# Editing a minibinder against a bacterial signal transduction protein

A histidine, set on a helix among hydrophobic neighbors, marks the site studied here. The target was a signal transduction protein from Gammaproteobacteria, possibly a single domain of it, and the binder was a helical protein of 63 residues. All structures and binding effects came from computation rather than experiment.

Target sequence: MRVDEVMTRNVRTATTETRLEEVAAVMCLNRLSGLPVVDGDDRLVGFVAERDILHYLFPSLDDLMENSGIRDFEQMEQQYGATLGLTVTDVMHKGVVSVSPDTPLLRATSVMVRHKFRRIPVADADGQLVGIVSIGDIHKALFKHNLLNSQQRRAA

Starting binder: SLAEALYAAYEEFVENEEIFAPFLKKVGAENFDFTADDFTDEEEEILLKMFELMIEYLEEQAQ

Computed backbone of the complex, before any changes:
């Protein structure tokens, strides 16, 4: 099985100029856990996951509840101010960690485990973003494949 | 190749729950539905960890 057999083709992206708060809003409103980052030519230049931005945008509630002092609120406000000035390029995984449409599904799985990615962008030979694949999509494809093999073995 | 080994290990792990059962119990996912059509973000984290355990198992056996 190959990546193009299981990938999602209509992919929401961020650009290199997208602000971090805009990325967070897009993820929140669309319930997305990550976004590919493209340049002005729609070439894949990076990937940002929800976990990459959570510590920048949403300070720990435990810290707020345990630290009720005015200094902590000032620190939090400064942190939000600094975060609002950031773009996706400040927090994204730089370098192109992607797979091709022709990549064998289990090779893509190995890449995702090594980088701890639940989702990985798919780029063609020109570096253009063509899709995204999730670990859940890989599991479903492998599970259905194993089920079919088990039935064929039993029927034989 | 590593891809062929992962494929064989996935088949073994899914069909033989003994390897994953301690992990699933530890994370409170004993009722994990491998047949589901969709997975939450939390379930995908479990799947990713399960694939990591399969790779570690394969590497250990190669020694």
């Amino acid at each position: 099985m190959r990546v193009d057999e299981v990938m999602t083709r209509n992919v929401r992206t961020a650009t290199t100029e997208t602000r971090l708060e805009e990325v967070a809003a897009v993820m929140c409103l669309n319930r997305l856990s990550g976004l590919p980052v493209v340049d002005g030519d729609d070439r894949l230049v990076g990937f940002v996951a929800e976990r990459d931005i959570l510590h920048y945008l949403f300070p720990s509630l435990d810290d707020l509840m345990e630290n009720s002092g005015i200094r902590d609120f000032e620190q939090m406000e400064q942190q939000y101010g600094a975060t609002l000035g950031l773009t996706v390029t400040d927090v994204m995984h730089k370098g192109v960690v992607s797979v091709s449409p022709d990549t064998p599904l289990l090779r893509a799985t190995s890449v995702m485990v090594r980088h701890k990615f639940r989702r990985i962008p798919v780029a063609d030979a020109d570096g253009q973003l063509v899709g995204i694949v999730s670990i859940g999509d890989i599991h479903k494809a492998l599970f259905k494949h194993n089920l079919l093999n088990s039935q064929q073995r039993r029927a034989a | 190749s590593l891809a062929e080994a992962l494929y064989a290990a996935y088949e073994e792990f899914v069909e033989n729950e003994e390897i994953f059962a301690p992990f699933l119990k530890k994370v409170g996912a004993e009722n994990f539905d491998f047949t589901a059509d969709d997975f939450t973000d939390e379930e995908e984290e479990i799947l990713l960890k399960m694939f990591e355990l399969m790779i570690e198992y394969l590497e250990e056996q190669a020694q």

In the starting model, the binder's first and third helices and an intervening loop lay around the target's His139. Each round tested an edit against the baseline, meaning the best design so far. All edits were made in the binder, and residues numbered above 100 always belong to the target.

## Round 1: E45L

My read on the prediction for E45L was a probable loss in affinity. Glu45, on the binder's third helix, had rested against the target's Arg118 and formed a salt bridge with it. Leucine still touched the arginine but had no charge to offer, which suggested that the ion pair mattered beyond simple contact.

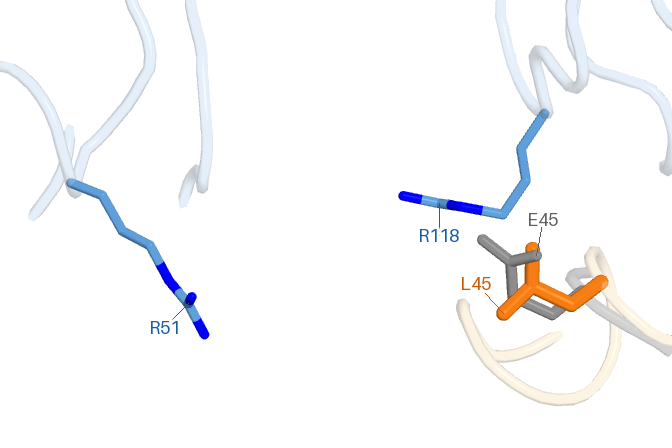
E45L near the target's Arg51 and Arg118, with the old side chain gray, the new one orange and target residues blue. Dashes in these pictures mark polar contacts in a single prediction; a bond that most other predictions lack is treated as absent in the text.

## Round 2: F39W

The F39W variant was predicted to bind less avidly than the baseline. Phe39, in the binder's loop, lay against the target's Gly136, His139 and Lys140, and tryptophan reached the same residues. The contacts did not explain the loss, though the larger double ring may have fitted less comfortably.

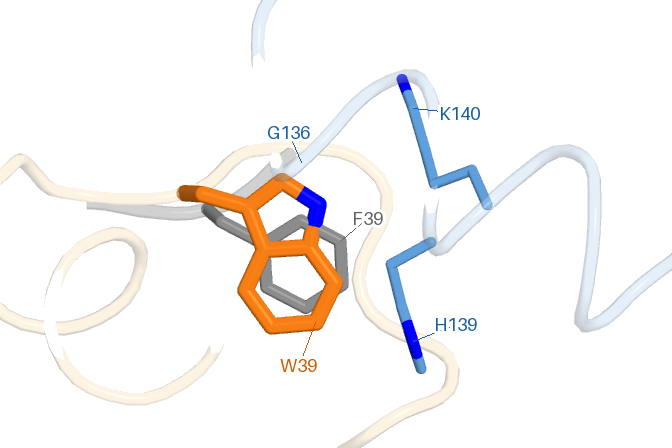
F39W with the target's Gly136, His139 and Lys140.

## Round 3: F39H

The computed binding outcome for F39H, relative to the baseline, was a loss. Histidine only grazed Gly136 and His139 and no longer reached Lys140. Its smaller, more polar ring probably covered this patch less well than phenylalanine, which can lie flat over the surface that a glycine leaves open.

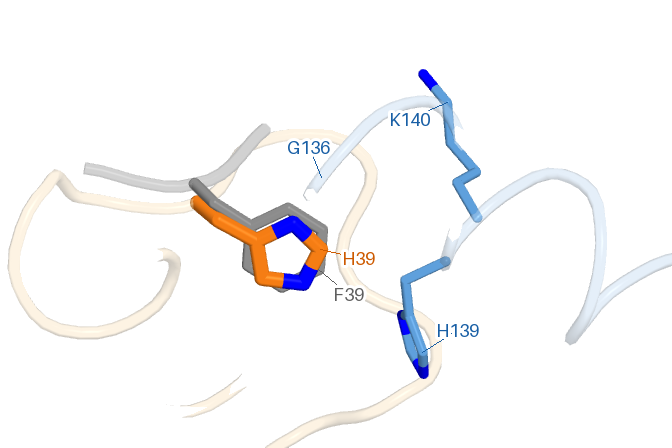
F39H beside Gly136, His139 and Lys140 of the target.

## Round 4: Y10L

In simulations of the complex, Y10L was predicted to bind less favorably than the baseline. Tyr10, on the binder's first helix, had hydrogen-bonded to His139 while nestling against it, Leu142 and Phe143. Leucine merely brushed Leu106 and Leu142. The edit removed both the ring and the hydroxyl, so either could have accounted for the loss.

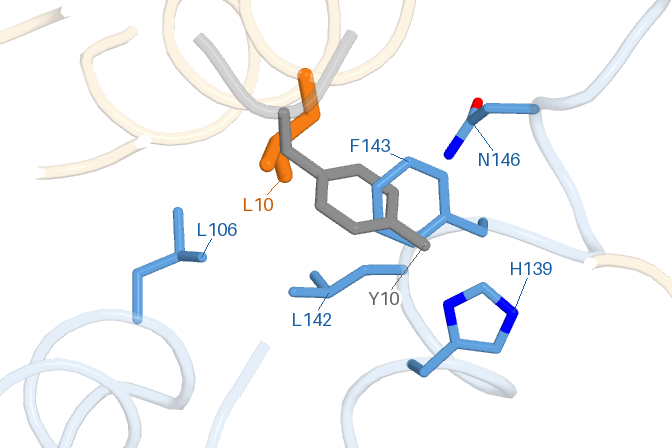
Y10L with the target's Leu106, His139, Leu142, Phe143 and Asn146.

## Round 5: F39L

I read the modelled result for F39L as a likely drop in affinity. Of the loop phenylalanine's partners, leucine kept only a faint contact with Gly136. Elsewhere, the binder's Tyr7 left Leu106, while its Glu44 gained a salt bridge to Arg119. Hydrophobicity apparently was not enough without the ring's shape and reach.

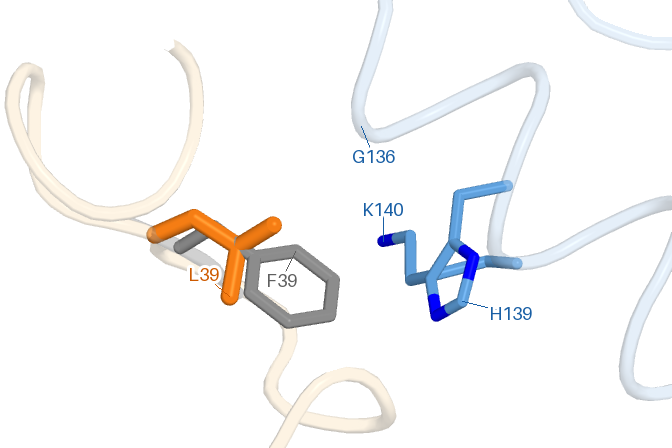
F39L and the target residues Gly136, His139 and Lys140.

## Round 6: E15H

The E15H variant was expected to hold the target less tightly than the baseline. Glu15, on the binder's first helix, had lightly touched Ser150 and Arg153, whereas histidine made no lasting contact. A bridge between Glu44 and Arg119 appeared here too. With so little contact to lose, the cause remained unclear.

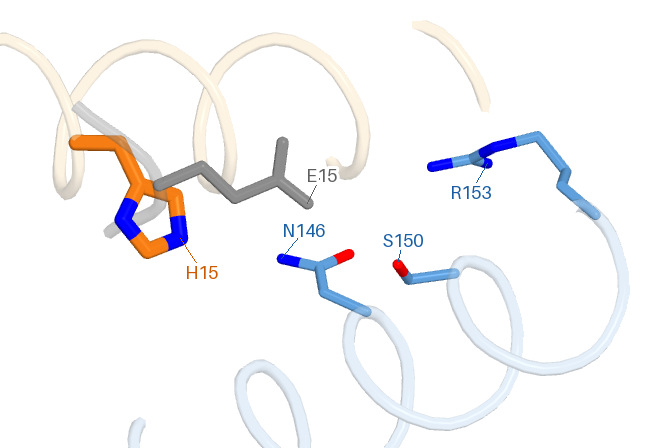
E15H near the target's Asn146, Ser150 and Arg153.

## Round 7: E44W

Against the baseline, the predicted outcome for E44W was a large loss. Glu44, on the binder's third helix, had sat against Ile135 and Arg118, pairing with the arginine's charge. The variant could not be placed reliably on the target, so its contacts were unknown. A bulky, neutral ring plausibly crowded a spot suited to an acid.

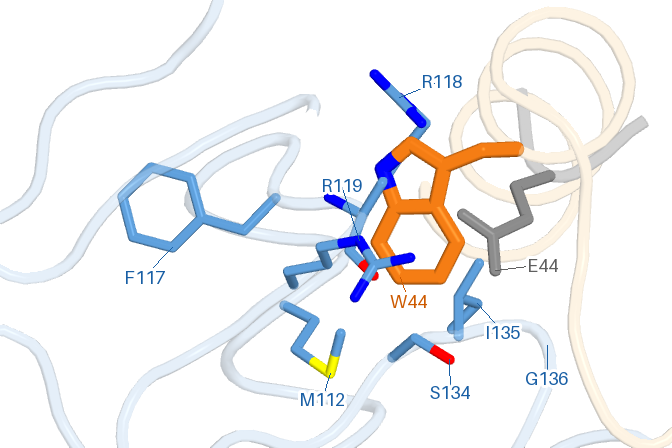
E44W laid onto the earlier design's pose, with target residues including Arg118, Arg119, Ser134 and Ile135.

## Round 8: E52I

In complex with the target, E52I was computed to bind less favorably than the baseline. Isoleucine preserved this third-helix position's contact with Val113 but gave up the glutamate's salt bridge to Lys116. The binder's Glu44 also let go of Arg118, and its Glu11 of Asn146. The lost charge pairing probably outweighed any benefit of a greasier neighbor for the valine.

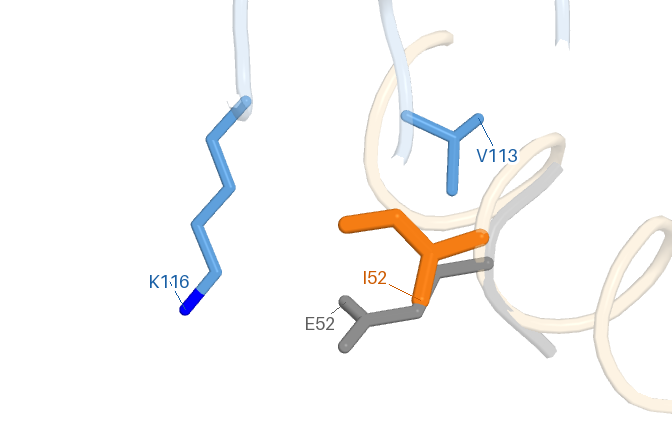
E52I with the target's Val113 and Lys116.

## Round 9: F39K

My reading of the F39K prediction was that affinity probably fell. Lysine found no stable partner where phenylalanine had covered Gly136, His139 and Lys140. The binder also lost Asp37's backbone hydrogen bond to Lys140 and Tyr7's contact with Leu106, although Glu44 picked up Arg119. A flexible, positive chain seemed a poor substitute for a ring, especially beside a target lysine.

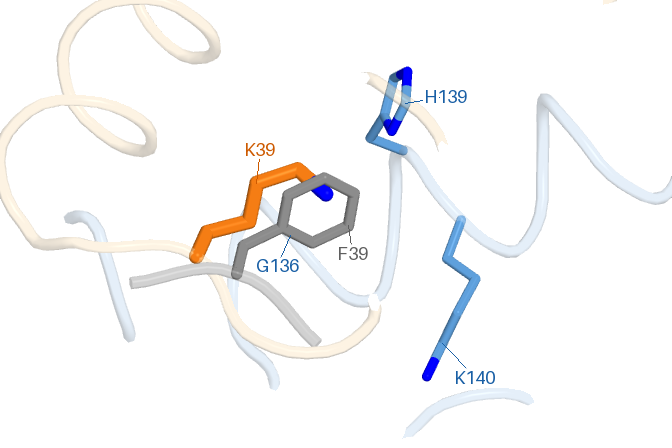
F39K alongside the target's Gly136, His139 and Lys140.

## Round 10: D41W

The D41W variant was computed to bind less avidly than the baseline. Asp41, early in the binder's third helix, had both touched Arg118 and formed a salt bridge with it. Tryptophan kept only the touch, while Glu44 gained a bridge to Arg119. As at position 45, contact with the arginine seemed insufficient to replace an opposite charge.

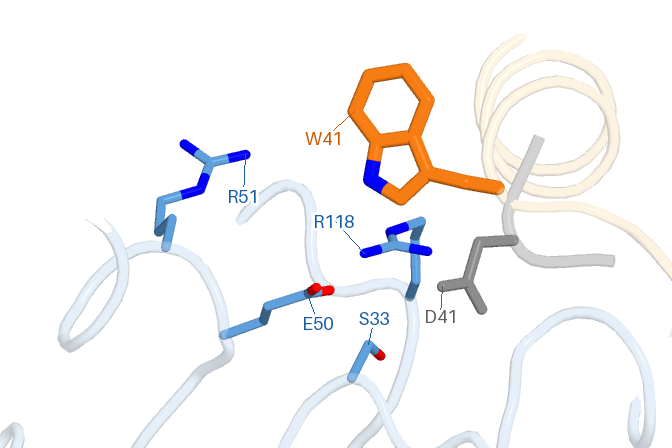
D41W with the target's Ser33, Glu50, Arg51 and Arg118.

## Round 11: L47F

For L47F, the modelled binding outcome was a loss against the baseline. Leu47, on the binder's third helix, lay against Ile135 and His139, and phenylalanine added Gly136. The binder's Leu6 gained Leu105 and Leu142, and its Asp41 bridged to Arg119. However, Tyr7 left Leu106 and Glu44 lost its bridge to Arg118. The ring may have nudged the binder out of position despite the added contacts.

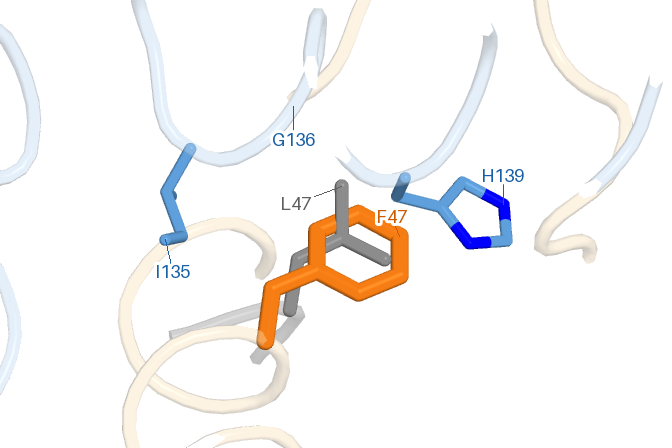
L47F with the target's Ile135, Gly136 and His139.

## Round 12: F20Q

In simulations, F20Q was predicted to bind more favorably than the baseline, and the edit was carried forward. Neither side chain at this position on the binder's second helix made steady contact with the target. Elsewhere in the binder, Tyr10 gained a hydrogen bond to the Phe143 backbone, and Glu15 gained one to Asn146 along with a salt bridge to Arg153. Phe51 slipped off His139. The benefit was presumably indirect, perhaps from a change in how the first helix settled.

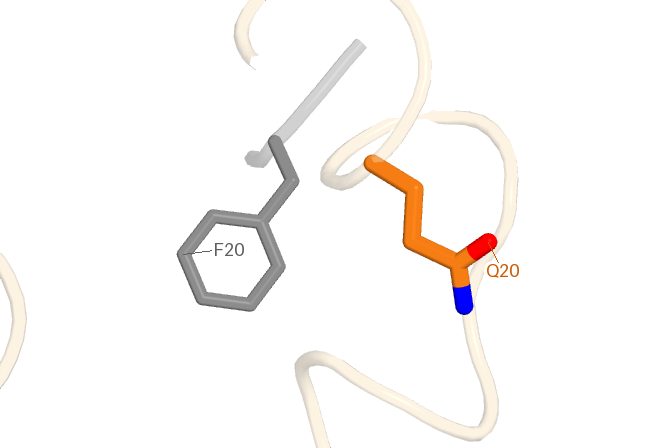
F20Q, with no target residue close enough to be drawn.

## Round 13: E44W

My read on E44W, now modelled on the baseline carrying F20Q, was a probable steep loss in affinity. In this background, Glu44 touched Ile135 and Arg118, formed salt bridges with Arg118 and Arg119, and hydrogen-bonded to Ser134. Tryptophan again left the complex without a trustworthy arrangement. It was unlikely to satisfy a polar network so well matched to a carboxylate.

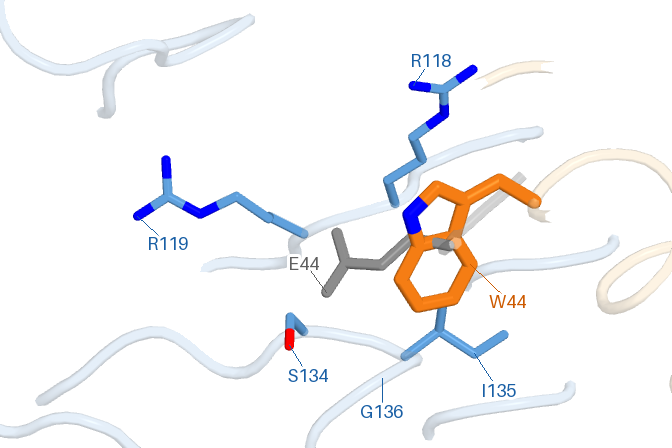
E44W with the target's Arg118, Arg119, Ser134, Ile135 and Gly136.

## Round 14: E15N

The E15N variant was predicted to bind more avidly than the baseline, so E15N/F20Q became the new baseline. Asparagine kept the glutamate's hydrogen bond to Asn146 and dropped its salt bridge to Arg153. That bridge was apparently dispensable. A short amide, able to donate and accept hydrogen bonds, may have suited Asn146 better than glutamate or the histidine tried earlier, though the contacts alone did not explain the gain.

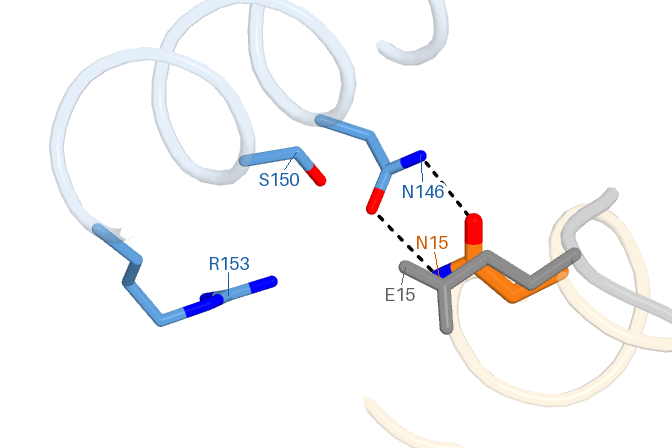
E15N with the target's Asn146, Ser150 and Arg153.

## Round 15: L47S

The computed outcome for L47S, compared with the baseline, was a large loss. Serine stayed against His139 and hydrogen-bonded to it, but lost leucine's contact with Ile135. Among other shifts, the binder's Phe34 lost its backbone hydrogen bond to His139, Asp41 its bridge to Arg119, and Glu44 its bond to Ser134. New contacts, including Met50 on His139, did not compensate. With phenylalanine also disfavored, position 47 seemed to need a medium-sized hydrophobic side chain.

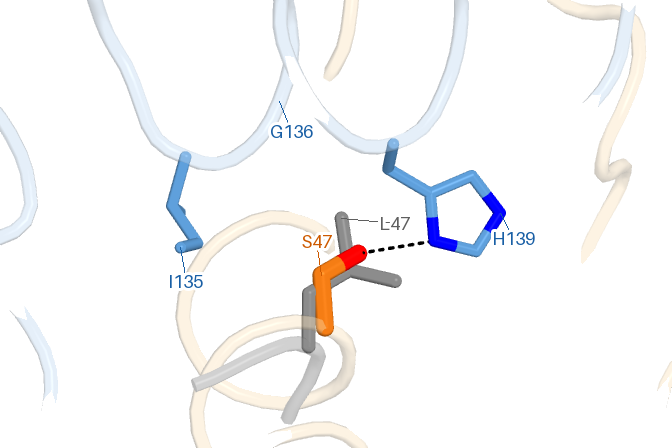
L47S beside Ile135, Gly136 and His139 of the target.

## Round 16: A3S

In the simulated complex, A3S was predicted to bind about as favorably as the baseline, and it was not kept. Ala3, near the start of the binder's first helix, only skimmed Leu106, and serine skimmed both Leu106 and Arg107. Exchanging small side chains at the rim probably changed too little to matter.

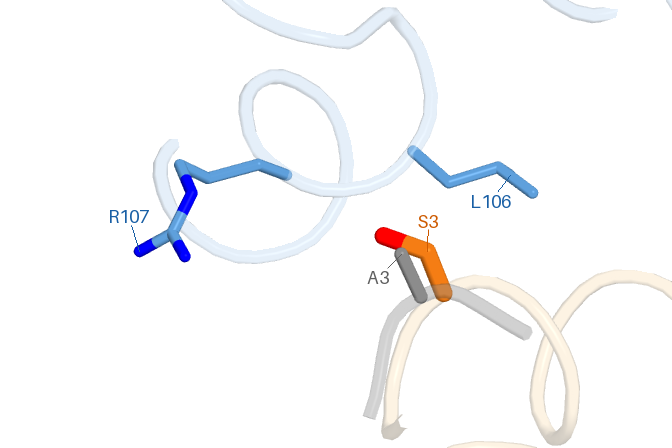
A3S near the target's Leu106 and Arg107.

## Round 17: F51A

I took the prediction for F51A to mean a sharp fall in affinity. Phe51, on the binder's third helix, had pressed against Thr109, Ile135 and Leu142, while alanine scarcely reached Thr109, Val113 and Ile135. The binder's Tyr10 also lost its packing on His139 and Phe143 and its bond to the Phe143 backbone. Its Tyr7 gained a bond to the backbone of the target's Met1, and its Glu11 touched Asn146. Removing the ring likely left a hollow that unsettled neighboring contacts.

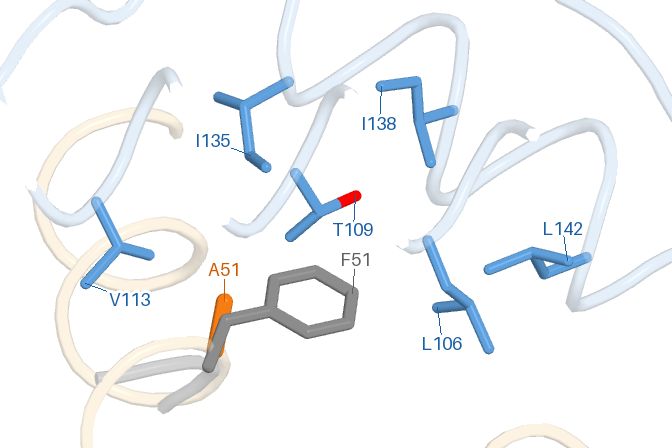
F51A with the target's Leu106, Thr109, Val113, Ile135, Ile138 and Leu142.

## Round 18: L48E

The L48E variant was expected to bind far less avidly than the baseline. Leu48, on the binder's third helix, had nestled among Val113, Lys116, Phe117 and Ile135. Glutamate made only glancing contacts there, and the binder's Asp41 lost hold of Arg118 and Arg119, although its Glu59 gained a bridge to Arg114. Despite the positive residues nearby, placing a charge in this largely hydrophobic patch was probably costly.

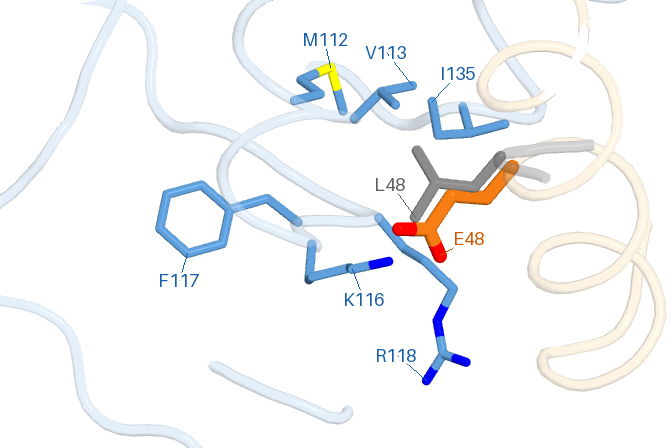
L48E with the target's Met112, Val113, Lys116, Phe117, Arg118 and Ile135.

## What this target wants from a binder

The best design overall was E15N/F20Q. It was predicted to bind far better than the starting binder, and its interface was modelled with confidence.

Final binder: SLAEALYAAYEEFVNNEEIQAPFLKKVGAENFDFTADDFTDEEEEILLKMFELMIEYLEEQAQ

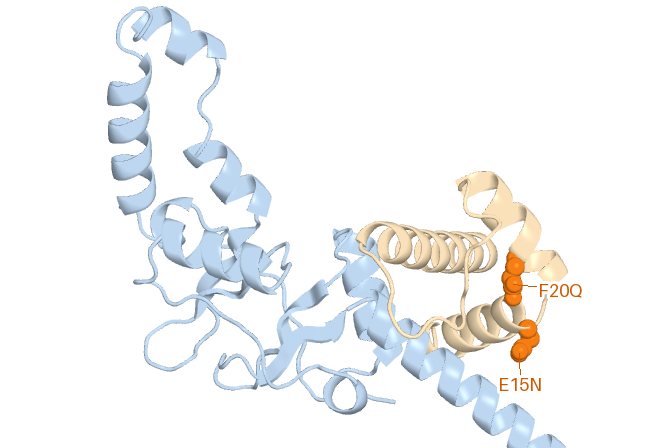
The whole final complex, with the target pale blue, the binder pale orange and the side chains that differ from the start as orange spheres.

The predictions favored a closely fitted hydrophobic center. On the binder, that meant leucines at 47 and 48 against the target's Ile135, and Phe51 reaching Thr109, Ile135 and Leu142. Around the target's His139, they favored the binder's Tyr10, with its ring and hydroxyl, and Phe39, which outperformed larger, smaller and charged replacements.

Beside that center, the predictions favored acids: the binder's Asp41, Glu44 and Glu45 facing the target's Arg118 and Arg119, and Glu52 facing Lys116. At position 15, a neutral asparagine bonded to the target's Asn146 was preferred. Glutamine at 20 helped without touching the target, while position 3 tolerated alanine or serine.

The edits to avoid, by these predictions, were hydrophobic replacements for those four acids, above all tryptophan at 44, along with shrinking Leu47 or Phe51 and putting an acid at 48. Extra bulk at 39 or 47 was also disfavored, even when it kept or added contacts.